How do you get antibody loops to grip a patch where exposed tyrosines and methionines sit among charged side chains and backbone groups? Nonpolar surface has to be covered without leaving polar atoms buried and unpaired. That is the problem at this site on ribosome-binding factor A from Bacillota. The structures and binding effects below are a prediction model's plausible estimates, and none has been measured.

Target: MSNNKIQRINSELEKQISYVINYGLKDPRTQGGMISVLRVNAATDLKTAKVYLSFLNVEDPKETLKAIRSAAGFIKNELKHRMDIRNIPDLTFVLDDSIEYGMKITDIINKLNITDDKNED

Starting Fv: VH: QVQLVQSGAEVKKPGASVKVSCKASGYTFTRGVIHWVRQAPGQGLEWMGRIFLISGTIKYAPRLQDRVTMTRDTSTSTVYMELSSLRSEDTAVYYCARIDWLESNDYWGQGTTVTVSS VL: DVVMTQSPLSLPVTLGQPASISCKSSQSLSNGYGTAKLHWFQQRPGQSPRRLIYKVSNRDSGVPDRFSGSGSGTDFTLKISRVEAEDVGVYYCMQEGQGPSTFGQGTRLEIK

Here is the predicted structure of the unmutated complex.
């Protein structure tokens, strides 16, 4: 499969997965805050795709991610009705590192370095 | 061309129920979300809920969730909103609308006036 | 629920002059830069509402380029670069990214 074709599929998957997550999920753990799909990386054979998520104003990110992972089959089935590709990949949802310790550590470092906002020079 | 045509005006007594229909014409009924939005006389827009058409997944406004029911009939391309235990403050124009951030345009019904009077 | 607060609520404008409408949310709607599901609607007198802008800054098809949207976090703005007579009506912001969707109170734009 060409790189241009897989990139178009990734972009369309990003849009459609975002749509289904925003409108289609029922689990209470997905109803607070905002769930964003940052990017999708589908395998060239379209059997699998990794979906990178970011959360905003989510009280328990572990539980929200668990709920989304539990809905992977539902999301895939909804995509069959929304997309014109023959096979929808199996979806693996991961948090982008921004929710985990990376963003939290960055915030801590910024606080320790005195947030003189224009100047480290 | 997508159009949303709503049922006609209703006059109801307090305590009754009203069921407003919204028929989509066009080929994309199952693609999208239908919102229900009402507007009391001289007031702003109030979101009542939405239904995701392909799965039937619904979200209601918390203020109304005990009194509102939304349904769809894909065979007739029609969505319904039923509001029970009507009160005078439910007097409003009720709109169905296809609104989402994937479509370049929204589509609104013409509105259905519901008057609740004793 | 996310409360959307518009200002001003009444906006008299001279034809040909710019107009600006503010919409503030009670919680941040951005996950970083520029991804909020914040939309702007116009309701002309006697008509159903119509969306102008979706996702902060994207104009719907057929919306004149004098309309623009911007903002992030809690602060969002709809601008009209040169107001025309057909722009009379009430403008609403709406968020649909967090919890139940919510509208602002509306801003009535009138020609002086």
């Amino acid at each position: 499969m060409s790189n241009n074709k897989i990139q178009r599929i990734n972009s369309e998957l990003e849009k459609q997965i975002s749509y289904v997550i925003n409108y289609g999920l029922k689990d209470p753990r997905t109803q607070g805050g905002m769930i964003s799909v940052l990017r999708v990386n589908a395998a060239t054979d379209l059997k699998t795709a990794k979906v990178y998520l970011s959360f905003l104003n989510v009280e328990d990110p572990k539980e929200t991610l668990k709920a989304i992972r539990s809905a992977a089959g539902f999301i895939k089935n909804e995509l069959k009705h929304r997309m014109d590709i023959r096979n929808i990949p199996d979806l693996t949802f991961v948090l982008d590192d921004s929710i985990e310790y990376g963003m939290k550590i960055t915030d801590i470092i910024n606080k320790l370095n005195i947030t003189d906002d224009k100047n480290e020079d | 061309q997508v159009q949303l045509v709503q049922s006609g005006a209703e006059v109801k007594k307090p305590g009754a129920s009203v069921k407003v229909s919204c028929k989509a014409s066009g080929y994309t009924f199952t693609r999208g979300v239908i919102h229900w939005v009402r507007q009391a006389p001289g007031q702003g827009l109030e979101w009542m809920g939405r239904i995701f058409l392909i799965s039937g997944t619904i979200k209601y406004a918390p203020r109304l969730q005990d009194r509102v029911t939304m349904t769809r009939d894909t065979s007739t391309s029609t969505v319904y909103m039923e509001l029970s235990s009507l009160r005078s403050e439910d007097t409003a124009v009720y709109y169905c609308a296809r609104i989402d951030w994937l479509e370049s345009n929204d589509y609104w019904g013409q509105g259905t006036t519901v008057t609740v009077s004793s | 629920d996310v409360v959307m607060t518009q200002s001003p609520l009444s906006l008299p404008v001279t034809l040909g002059q710019p107009a600006s409408i503010s919409c503030k949310s009670s919680q941040s709607l951005s996950n970083g830069y520029g991804t909020a599901k914040l939309h702007w609607f116009q309701q002309r007198p006697g008509q159903s509402p119509r969306r102008l802008i979706y996702k902060v800054s994207n104009r719907d098809s057929g919306v004149p380029d004098r309309f623009s949207g911007s903002g992030s976090g809690t602060d969002f703005t709809l601008k009209i670069s040169r107001v025309e007579a057909e722009d009379v009506g009430v403008y609403y912001c709406m968020q649909e990214g967090q919890g139940p969707s919510t509208f602002g109170q509306g801003t009535r734009l009138e020609i002086k």

Numbering is sequential along each chain. Binder residues carry VH or VL, and unprefixed residues belong to the target. Each step is made on, and compared with, the best design so far, called the reference.

Step 1 combines VH K59N and VL N31F. The lysine hydrogen-bonds to Q31, while the asparagine bonds to target S54 and rests against L56. The pair is computed to be strongly unfavorable. No reliable pose emerges, so lost hydrogen bonds and crowding by the phenyl ring are only possible explanations.

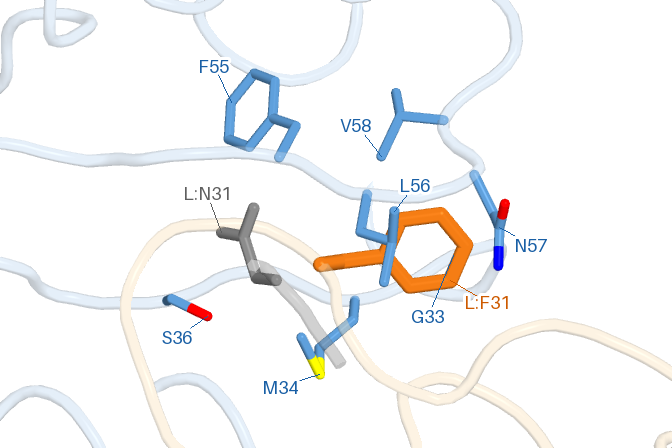
VL N31F on the reference pose near M34 and L56, with the old side chain gray, the new one orange and target residues blue. Throughout, dashed lines are the polar contacts of just the one model drawn; the text counts only contacts that most of the models share.

Step 2 is VH R50K, at a CDR-H2 arginine that lies against Y23 and bonds to the N22 backbone. The calculation heavily disfavors it and cannot place the binder with confidence. Since the charge is unchanged, the reach and flat shape of the guanidinium probably matter.

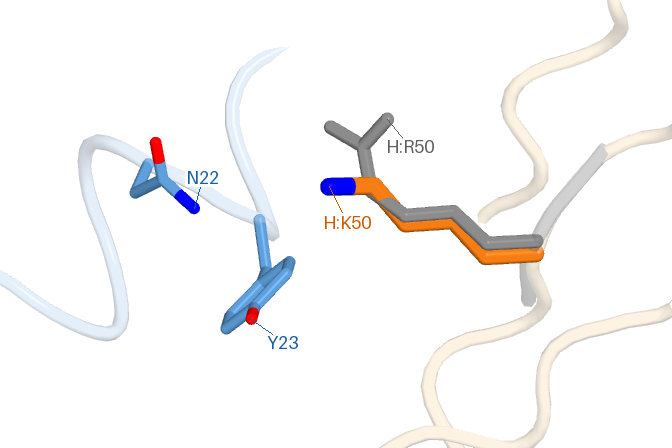
VH R50K on the reference pose beside N22 and Y23.

Step 3 brings VL S28Y and VL L29I into CDR-L1. The serine's backbone bonds to N57, and the leucine grazes M34 and L56. This is computed to be favorable and becomes the reference. The tyrosine lies against L56, the isoleucine stays peripheral, and VH W101 gains a hydrogen bond to Y23. Covering L56 plausibly helps, although neither substitution is tested alone.

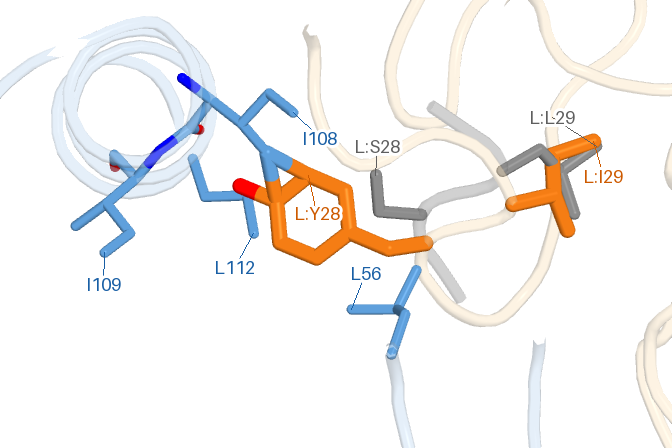
VL S28Y and VL L29I with L56, I108, I109 and L112.

Step 4 pairs VL Y28R with VL G32P. The tyrosine contacts L56, and the glycine has no consistent partner. The result is computed to be neutral, so the reference stands. Arginine touches L56 and M103 and bonds to N57 through its backbone, while proline also meets M103. The added contacts may just offset the loss of the ring.

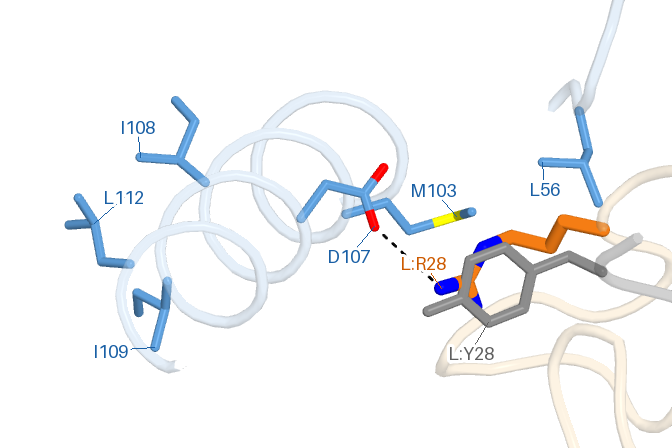
VL Y28R with L56, M103 and D107.

Step 5 makes VL S30T and VL Q98T. The serine skims M34 and L56, while the CDR-L3 glutamine rests on M34 and bonds to N57. The calculation disfavors the pair. VL T30 remains marginal, VL T98 bonds to the G33 backbone and touches I35, and VH W101 loses its packing with Y23. The shorter CDR-L3 side chain may shift the fit, but the two effects cannot be separated.

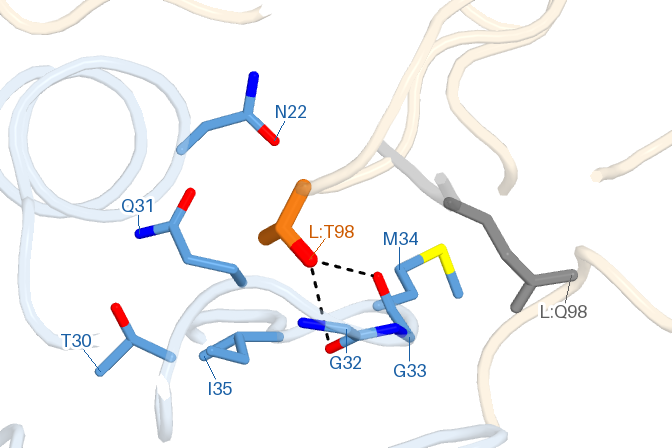
VL Q98T with G33, M34 and I35.

Step 6, VH G32Y, replaces a CDR-H1 glycine that only brushes Y19. The computed effect is negligible, and the reference is unchanged. The ring hardly engages Y19, which trades its hydrogen bond with VH D100 for one with the VH V33 backbone. VL N31 also picks up I99. This looks like a roughly even exchange.

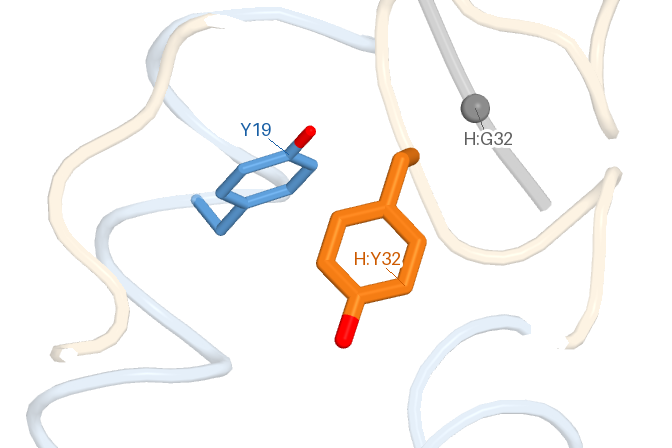
VH G32Y beside Y19.

Step 7 is VL Q98P, at the glutamine that contacts M34 and N57. It is computed to be unfavorable. Proline makes only glancing contact with N22, Q31 and G33. Together with the threonine variant, this suggests that the position needs both length and hydrogen-bonding ability.

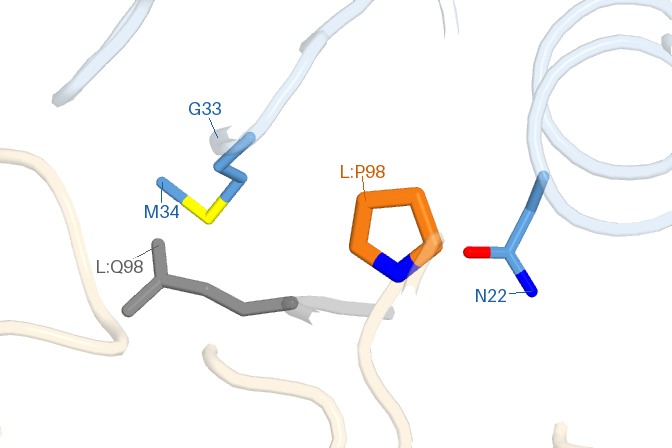
VL Q98P with N22, G33 and M34.

Step 8 tries VH G32H at the glycine bordering Y19. The calculation is indifferent, so glycine stays. Histidine scarcely reaches Y19, the VH V33 backbone bond appears again, and VL Y28 slips off L56. Neither ring tried here seems to find much surface to cover.

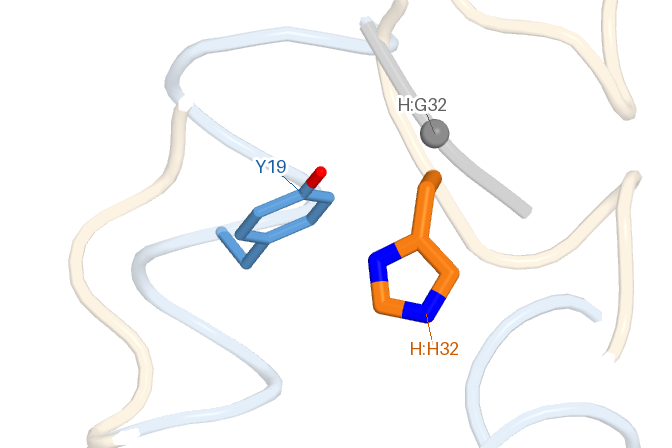
VH G32H beside Y19.

Step 9 combines VH V33D and VL Y33G. The valine sits against Y23, and the tyrosine covers L38, I99 and M103. The pair is strongly disfavored by the calculation, with no dependable pose. Burying a carboxylate beside Y23 could be costly, as could removing a side chain from a hydrophobic patch.

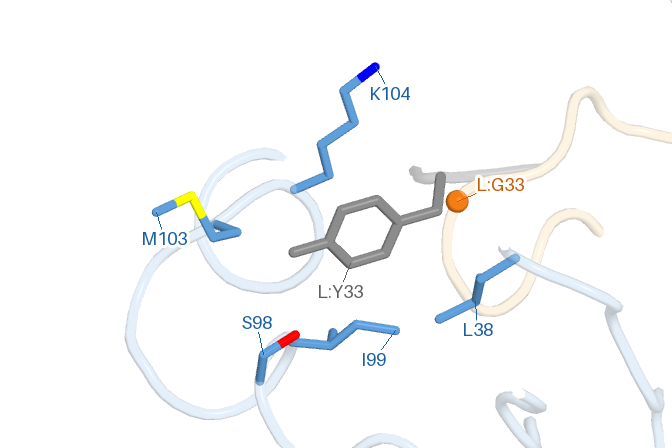
VL Y33G on the reference pose with L38, I99 and M103.

Step 10 is VH S55V, where the serine touches F74. It is computed to make little difference and is not kept. Valine meets the same ring, so this contact apparently accepts a small side chain of either polarity.

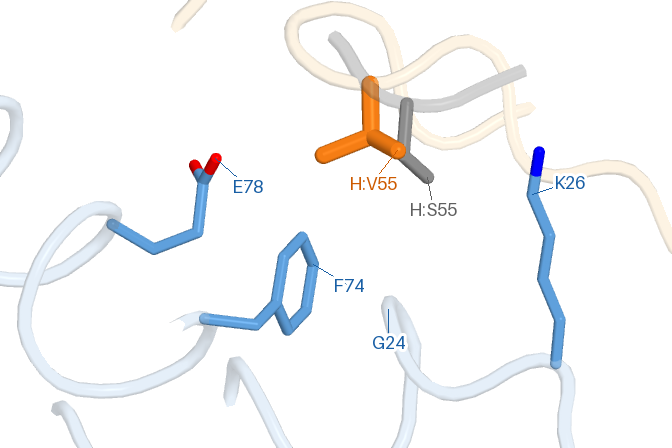
VH S55V with K26, F74 and E78.

Step 11 introduces VH D100M and VL K37M. The CDR-H3 aspartate bonds to Y19 and lies against both Y19 and Y23, while the lysine contacts N22. The outcome is computed to be very unfavorable. VH M100 keeps only the packing with Y19, and VL M37 leaves N22 to graze M34. Polar groups probably suit this area of hydroxyls and amides better, though either substitution could dominate.

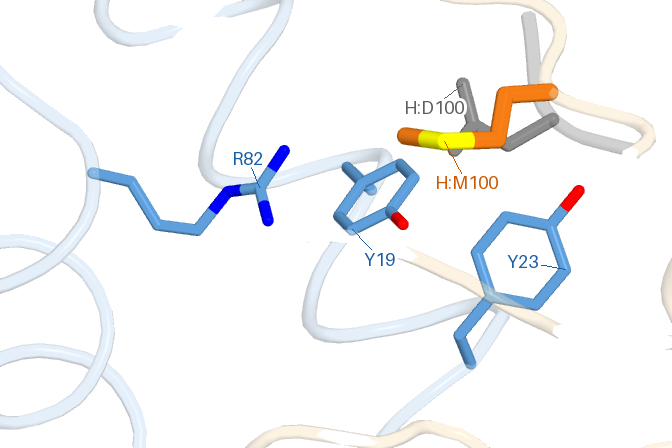
VH D100M with Y19, Y23 and R82.

Step 12 joins VH D100Y to VL Q98G, changing the partners of Y19 and Y23 and of M34 and N57, respectively. The calculation disfavors this by a wide margin and offers no trustworthy pose. A new ring might crowd the target's tyrosines, while glycine gives up the glutamine's reach.

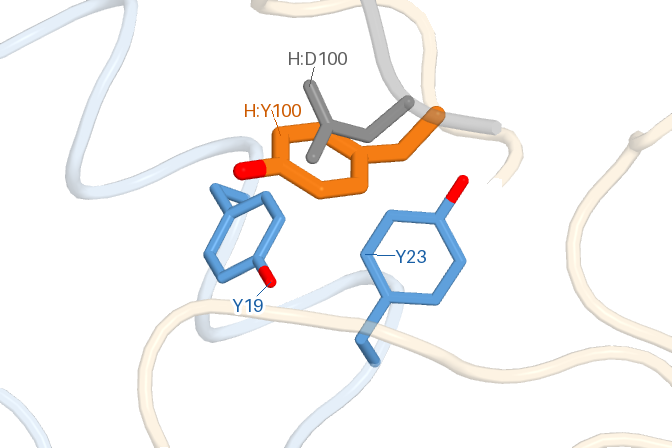
VH D100Y with Y19 and Y23.

Step 13 is VH I54S, at a CDR-H2 isoleucine that rests against E78 in the reference. The substitution is favored by the calculation and carried forward. Serine hydrogen-bonds to E78, and elsewhere VL Y28 exchanges its L56 contact for a bond to N110. A hydroxyl is likely a better neighbor for the carboxylate than a hydrocarbon is.

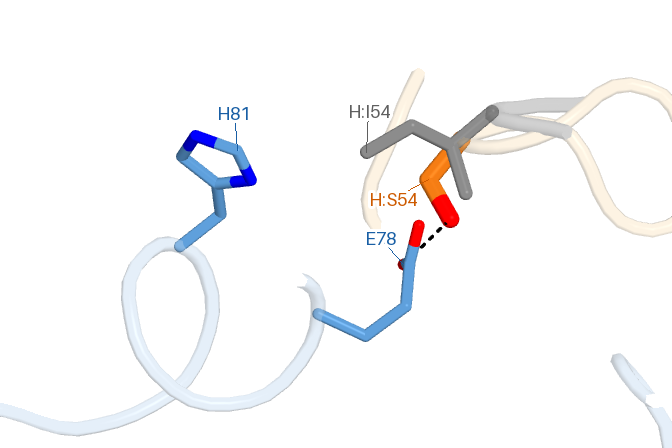
VH I54S with E78 and H81.

Step 14 makes VL N31D, where the asparagine now nestles among M34, I99 and M103. This is computed to be highly unfavorable, and the binder's placement becomes uncertain. The shape hardly changes, so the likely cost is stripping water from a negative charge in nonpolar surroundings.

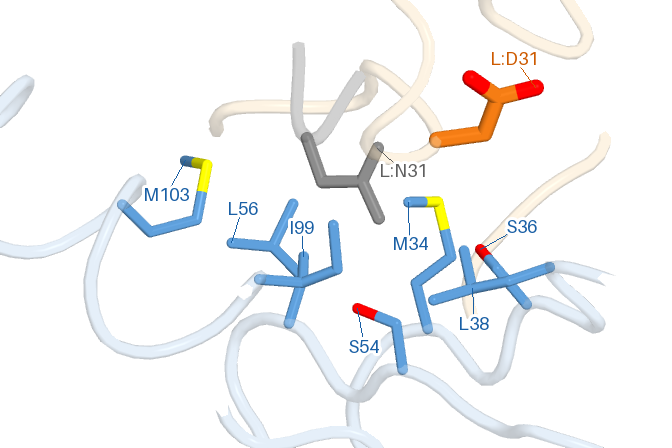
VL N31D on the reference pose with M34, I99 and M103.

Step 15, VH V33L, enlarges the valine lying against Y19 and Y23. The calculation has no real preference, so valine stays. Leucine keeps only Y23, and three hydrogen bonds disappear: VH R31 to R82, VH R50 to N22 and VH K59 to Q31. The contacts do not explain why this costs so little.

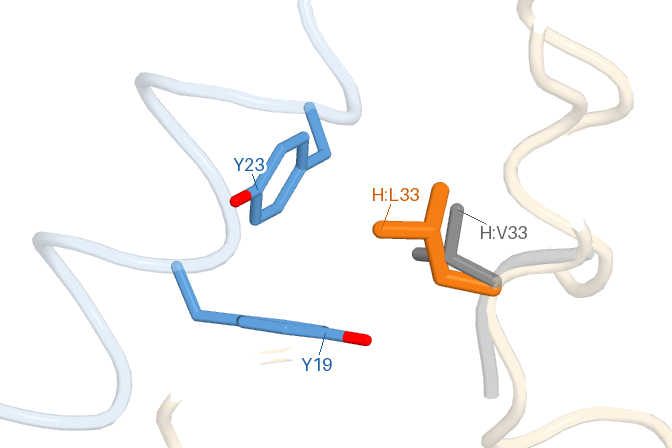
VH V33L with Y19 and Y23.

Step 16 combines VH G32Y with VL Y33R. The glycine brushes Y19, and the tyrosine now contacts I99. The pair is computed to be favorable and becomes the reference. Arginine keeps the I99 contact, presumably through its methylenes, while VH Y32 hardly touches Y19. The VH V33 backbone replaces VH D100 in bonding to Y19, VL Y28 returns from N110 to L56, and VH R50 loses its bond to N22. VH G32Y was neutral on an earlier reference, which points to the arginine or the combination, but the contacts give no clear reason.

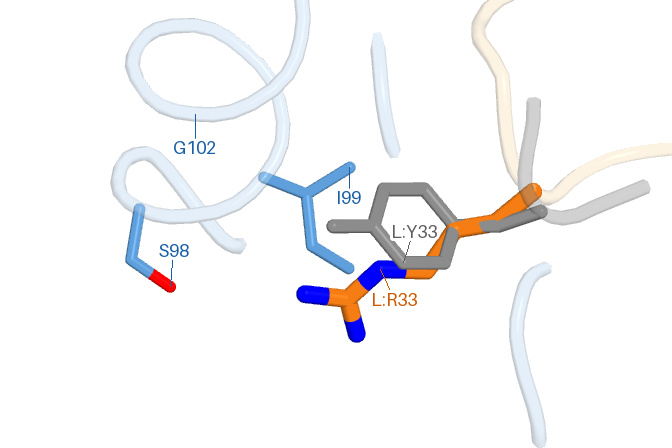
VL Y33R with S98, I99 and G102.

The best design overall carries VH G32Y, VH I54S, VL S28Y, VL L29I and VL Y33R. It is strongly favored over the start by the calculation, and its interface is confidently predicted.

Final Fv: VH: QVQLVQSGAEVKKPGASVKVSCKASGYTFTRYVIHWVRQAPGQGLEWMGRIFLSSGTIKYAPRLQDRVTMTRDTSTSTVYMELSSLRSEDTAVYYCARIDWLESNDYWGQGTTVTVSS VL: DVVMTQSPLSLPVTLGQPASISCKSSQYISNGRGTAKLHWFQQRPGQSPRRLIYKVSNRDSGVPDRFSGSGSGTDFTLKISRVEAEDVGVYYCMQEGQGPSTFGQGTRLEIK

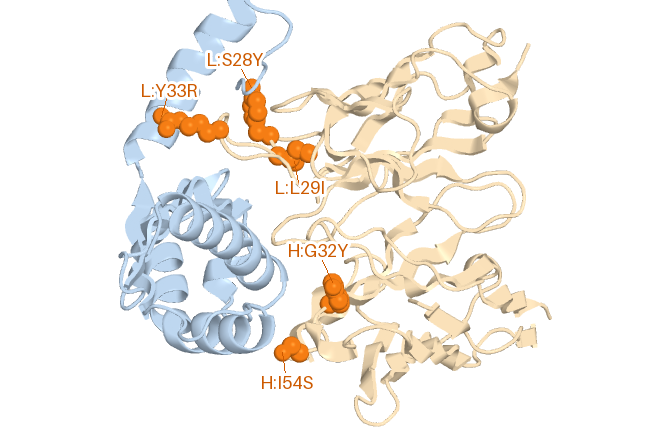
The final complex, with the target pale blue, the binder pale orange and side chains that differ from the start as orange spheres.

For this target, the predictions favor enclosing Y19 and Y23 with mixed chemistry. VH V33, VH F52, VH W101 and VH L102 supply nonpolar surface, while VH R50, VH D100 and VL E96 supply charged partners. Around that center, they favor a small hydrogen-bond donor at VH 54 facing E78, a neutral amide at VL 31 and a long polar side chain at VL 98. Large side chains at VL 28 and VL 33 cover L56 and I99, and VH 32 and VH 55 allow some latitude.

The clearest things to avoid are lysine at VH 50, a negative charge at VL 31 and proline at VL 98. Paired substitutions also argue, less directly, against an acid at VH 33, glycine at VL 33 and bulky replacements at VH 100 or VL 31.